Scientist: A proline sits within a helix of our target, a bacterial glycine zipper family protein, with isoleucines around it. The binder is an 85-residue minibinder.

The target reads: MKLIIGPNIDEKNVRLDFKASPSKPENIPSYTIKGNKADEFVKEYNAQSERLKTTTKVCVATGGVVGWLAALETLANKTHNKMISAIGFPIGMIAGGIVSSIISYEQKNKLMDKYQVKKYKN

The starting binder reads: DDKDELKEIIKNNKKKVKKALKKAKKKGNKDAILFAKLAIKVYDDMEKIIDFLLMDDDNYDVRSFLTKIISEILNIIAKIAKALL

How should I take the comparisons?

Colleague: Every structure and verdict is computed, and none has experimental support. Each design is compared with the baseline, the best design so far, initially the starting binder.

Scientist: In the binder's second helix, D31 hydrogen-bonds to target T79 and rests against I84. Would D to E at position 31 be preferred for engaging the target?

Colleague: No, the baseline is predicted to bind better. The variant cannot be placed reliably. Since the charge is preserved, the extra length may be what suits this spot poorly.

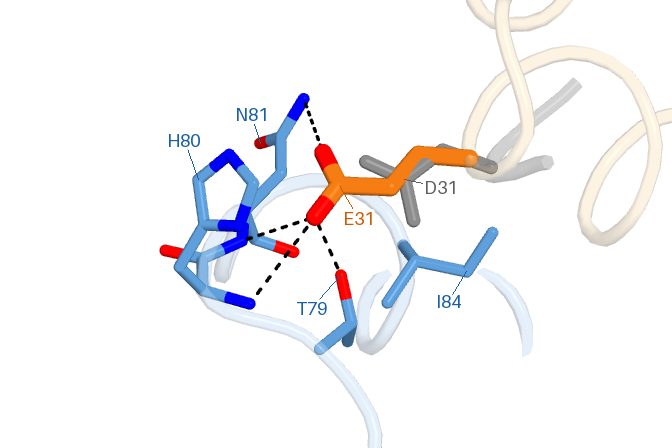
D to E at position 31 near target T79, H80, N81 and I84, with the old side chain gray, the new one orange and target residues blue. The close-ups each come from a single predicted structure, whose polar contacts are dashed; the text follows the consensus of the predictions, so the two can differ.

Scientist: In the third helix, binder V62 grazes target T56 and S104. Tell me what V to L at position 62 does to affinity.

Colleague: It leaves predicted affinity about unchanged. Leucine only brushes the same residues, so its extra bulk apparently buries little. We keep valine.

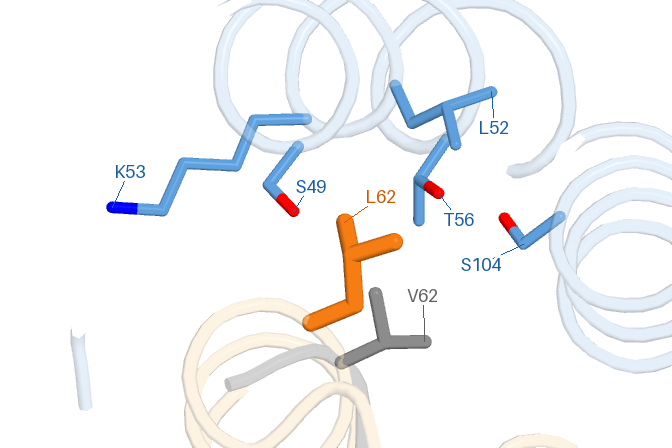
V to L at position 62 near target L52, T56 and S104.

Scientist: Take D to Q at position 31, Y to F at 60 and L to H at 66. Besides D31's contacts, binder Y60 meets target M1, F18 and I28, and binder L66 meets target T56. Is this likely to strengthen binding?

Colleague: No, it probably weakens it greatly, and no dependable complex emerges. Losing a charge, dropping a hydroxyl and making a hydrophobic position polar could each contribute.

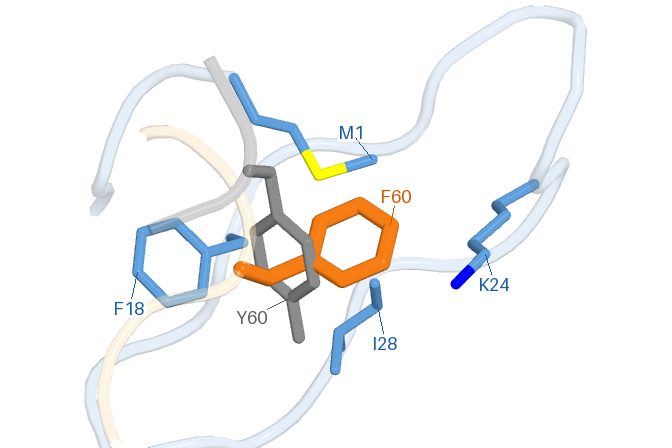
Y to F at position 60 near target M1, F18, K24 and I28.

Scientist: Binder L53 lies against target G97 and I98, with a backbone hydrogen bond to S101. Does the binder bind better with L to F at position 53?

Colleague: No, about the same in the model. The ring keeps those contacts and reaches target I94. The surface exposed by the glycine seems to accommodate either hydrophobic residue, and leucine stays.

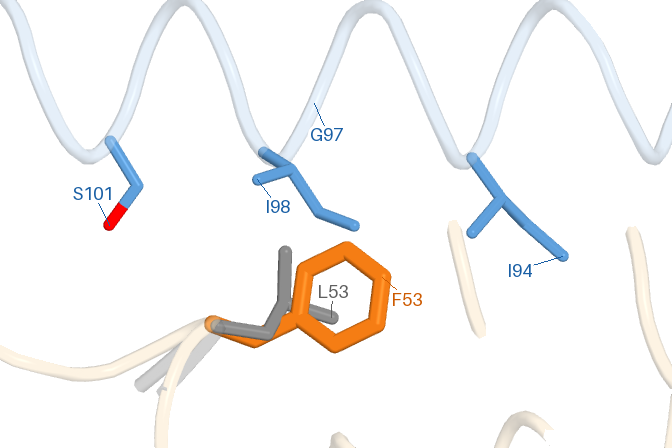
L to F at position 53 near target I94, G97, I98 and S101.

Scientist: If D to Q at position 31 were adopted alone, replacing the aspartate beside target T79 and I84, would it be worth keeping?

Colleague: No, predicted binding declines, and the placement is uncertain. Glutamine and glutamate are both longer than aspartate, which suggests reach matters. The triple replacement fared worse still, so the changes at binder positions 60 and 66 probably added harm, singly or jointly.

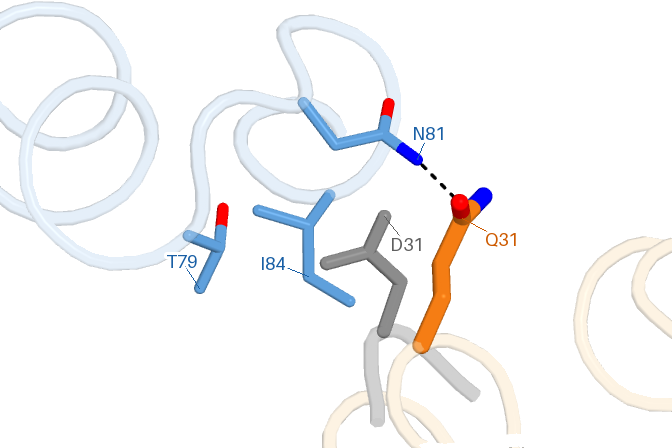
D to Q at position 31 near target T79, N81 and I84.

Scientist: Binder F35 touches target I84 and I87, binder L38 touches L75 and I87, and binder F52 touches I102. Could F to Y at position 35, L to I at 38 and F to V at 52 cost some grip?

Colleague: No, the computed grip stays about as before. The new residues at 35 and 38 keep the same partners, while valine leaves target I102 and its backbone bonds to S101. Largely preserved hydrophobic packing may explain the tie. The baseline stands.

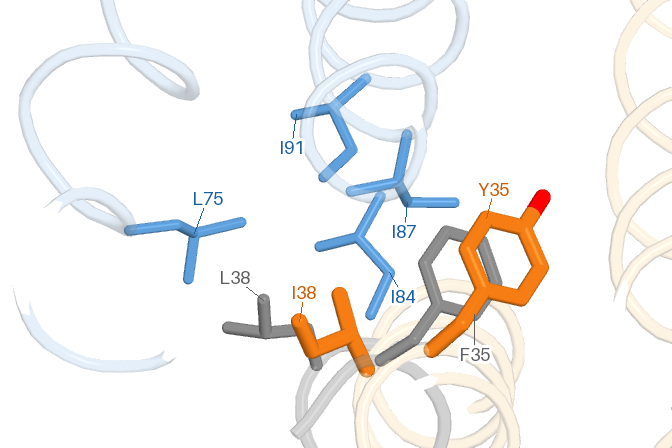
L to I at position 38 and F to Y at 35 near target L75, I84, I87 and I91.

Scientist: Binder I70, in the third helix, has no consistent target contact. Would I to L at position 70 be preferred?

Colleague: Yes, it is predicted to bind better and becomes the baseline. Leucine meets target I94, and binder D61 gains a hydrogen bond to target S49. Branching farther from the backbone probably lets the same amount of hydrocarbon reach the target's helix.

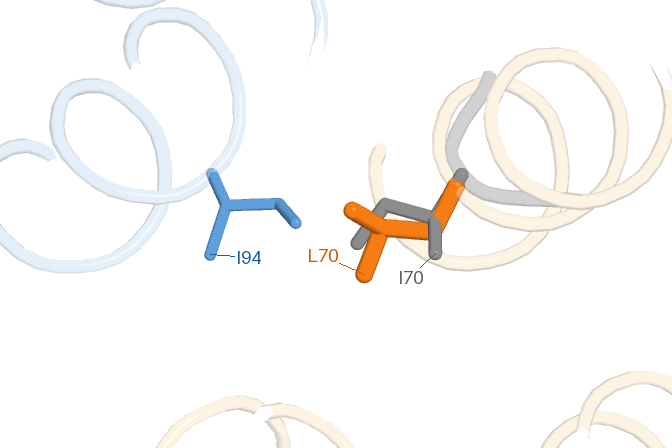
I to L at position 70 near target I94.

Scientist: Binder F35 covers target I84 and I87, binder L53 meets I98 and S101, and binder V62 skims L52, T56 and S104. What do F to K at position 35, L to A at 53 and V to A at 62 do to affinity?

Colleague: They lower predicted affinity sharply, leaving no trustworthy arrangement. A charge facing isoleucines and two shortened hydrophobic side chains are all plausible causes, which this design cannot separate.

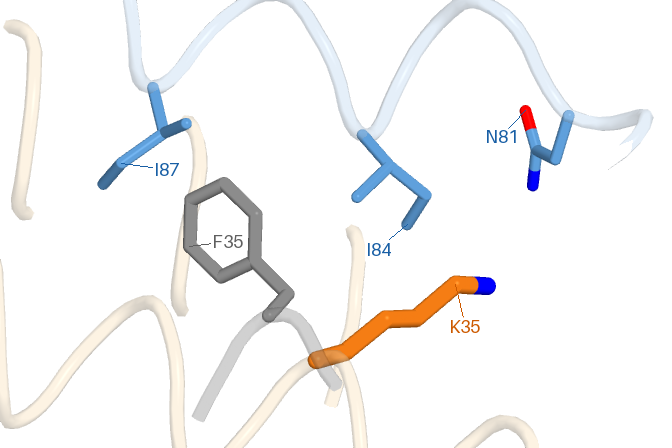
F to K at position 35 near target N81, I84 and I87, with the variant laid onto the earlier design's pose.

Scientist: Binder N59, in the loop before the third helix, lightly touches target S104 and K108. Is N to H at position 59 likely to strengthen binding?

Colleague: Yes, very likely, with a large predicted gain, so this is the new baseline. Histidine hydrogen-bonds to target Y31 and N109 and nestles against Y105, K108 and M112. A ring with polar nitrogens seems well matched to that mixed pocket. The binder also shifts, and its D31 leaves target T79 and I84.

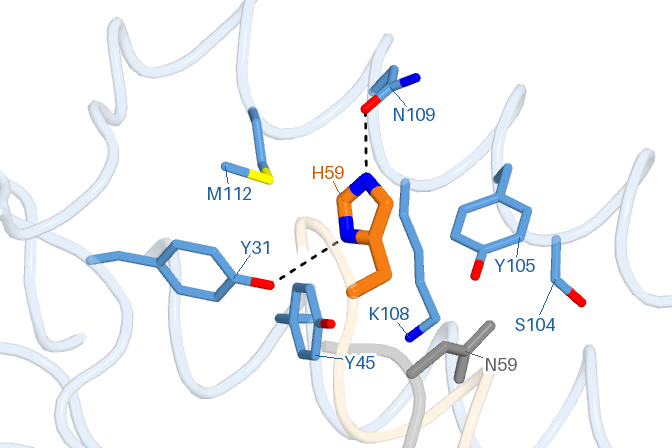
N to H at position 59 near target Y31, Y105, K108, N109 and M112.

Scientist: Binder D31 now bonds to target N81, H59 occupies that pocket, and binder I73 lies on target P90, M93 and I94. Does it bind better with D to T at position 31, H to N at 59 and I to A at 73?

Colleague: No, far worse by prediction, with no reliable placement. Undoing the histidine presumably forfeits its gain, though the other replacements may hurt too.

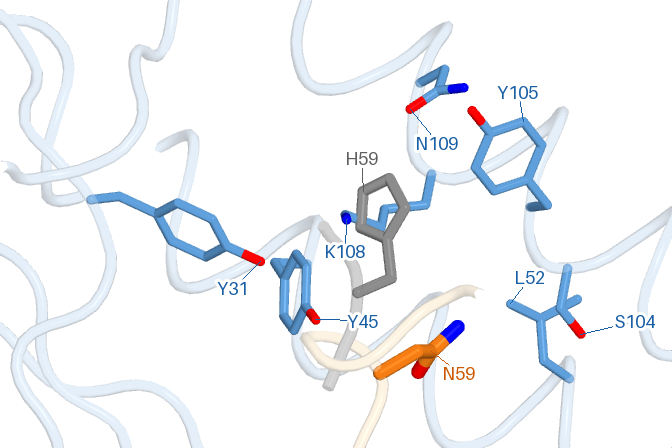
H to N at position 59 near target Y31, Y105, K108 and N109.

Scientist: Binder F35 currently touches target A86 and I87, binder F52 has no regular partner, and binder F65 meets target K53 and T56. Would F to V at position 35, F to E at 52 and F to E at 65 be worth keeping?

Colleague: Yes, modelled binding improves, and all three enter the baseline. Valine meets target I84 and I87, and binder D31 regains target T79 and I84. Neither glutamate makes lasting target contact. A smaller residue at 35 may let the helix settle closer, but no replacement can be credited individually.

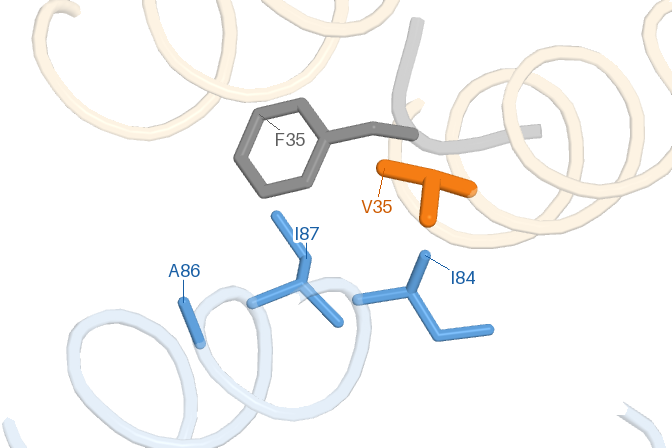
F to V at position 35 near target I84, A86 and I87.

Scientist: Late in the third helix, binder I80 rests on target I87 and P90. Could I to V at position 80 loosen the grip?

Colleague: No, the expected grip is much the same. Valine touches target A86 and I87 instead, apparently a fair exchange of hydrophobic contact. Isoleucine remains.

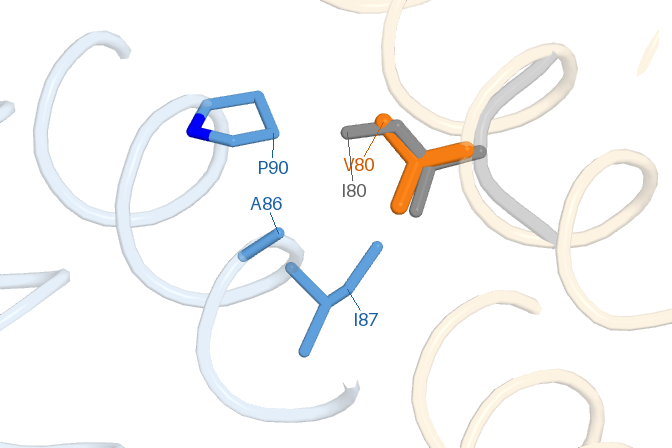
I to V at position 80 near target A86, I87 and P90.

Scientist: Binder V35 meets target I84 and I87. Binder D58 touches target Y105 and has a backbone bond to K119. Binder D61 lies against target M1, F18 and Y45, hydrogen-bonding to Y45 and forming a salt bridge with K108. Would V to A at position 35, D to G at 58 and D to W at 61 be preferred?

Colleague: No, the baseline is predicted to bind far better. The binder shifts, alanine and glycine hardly reach the target, and tryptophan moves to target S49 and K53. Losing the salt bridge may matter, but so may the smaller side chains.

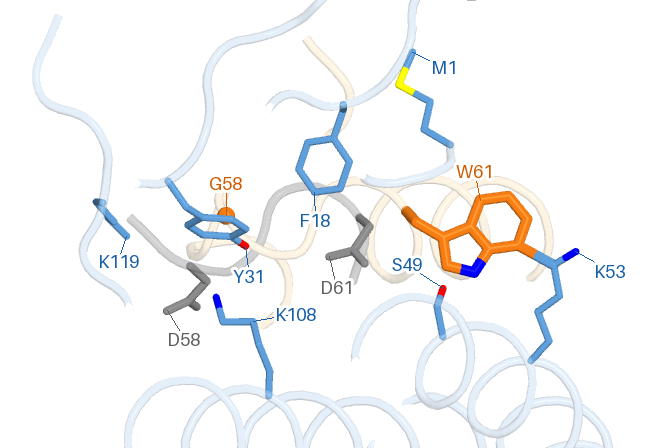
D to W at position 61 and D to G at 58 near target Y31, S49, K53, K108 and K119.

Scientist: Binder I76 touches target P90. Tell me what I to W at position 76 does to affinity.

Colleague: It leaves computed affinity essentially unchanged. Tryptophan spreads over target F89, P90 and M93, and the contacts don't explain why that brings no gain. We retain isoleucine.

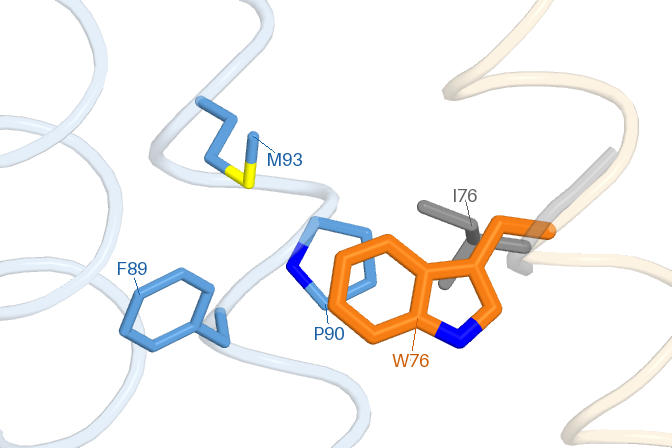
I to W at position 76 near target F89, P90 and M93.

Scientist: Is D to L at position 61 alone likely to strengthen binding, given the aspartate's links to target Y45 and K108?

Colleague: No, it probably weakens it severely. Leucine merely brushes target M1 and S49, and binder H59 loses its bond to target Y31. Leucine can form neither of aspartate's polar links, which suggests they help organize this region.

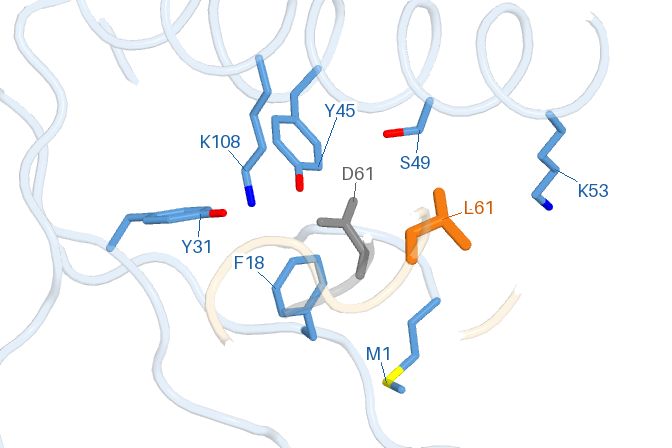
D to L at position 61 near target M1, F18, Y45, S49 and K108.

Scientist: Binder D1 has no persistent contact, binder L53 touches target I98, and binder D61 holds target Y45 and K108. Does it bind better with D to N at position 1, L to Q at 53 and D to N at 61?

Colleague: No, much worse in the prediction, and no credible complex appears. Asparagine at 61 cannot form the salt bridge, but polar glutamine facing target I98 could also be responsible.

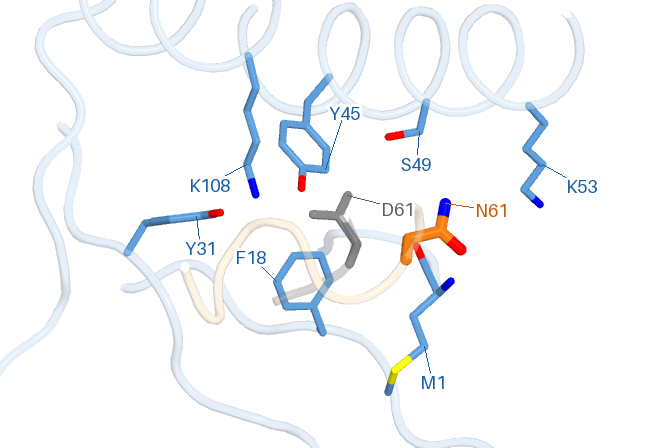
D to N at position 61 near target F18, Y31, Y45 and K108.

Scientist: Which design comes out best overall?

Colleague: The one carrying I to L at position 70, N to H at 59, F to V at 35, and F to E at both 52 and 65. It is predicted to bind far better than the start, with a confidently modelled interface.

Its sequence is: DDKDELKEIIKNNKKKVKKALKKAKKKGNKDAILVAKLAIKVYDDMEKIIDELLMDDDHYDVRSELTKILSEILNIIAKIAKALL

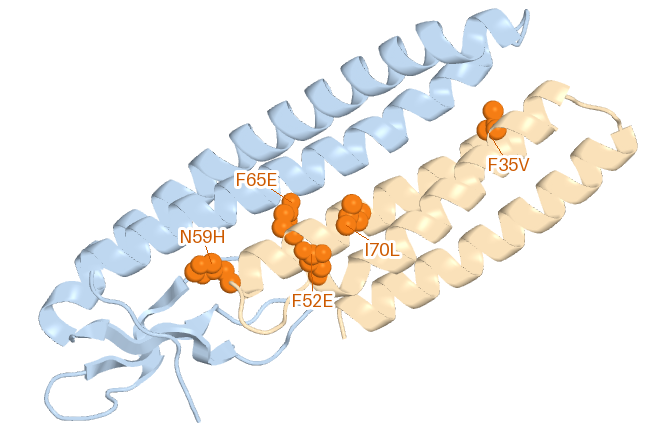
The whole final complex, with the target pale blue, the binder pale orange and side chains that differ from the start as orange spheres.

Scientist: So what does this target want from a binder?

Colleague: The predictions favor hydrophobic side chains along the target's helix from I84 to I98, supplied by binder V35, L38, V42, L53, L70, I73, I76, I77, I80 and L84. Leucine suits position 70, while extra bulk at 53, 62 or 76 brings no predicted gain.

They also favor specific polar partners: histidine at binder position 59 for target Y31 and N109, aspartate at 61 for Y45 and K108, and a short aspartate at 31 for T79. Binder Y60 adds ring packing with target M1, F18 and I28.

They argue against lengthening position 31 or removing the charge at 61. Making the hydrophobic face polar or trimming it to alanine also looks risky, though that evidence comes only from combined replacements.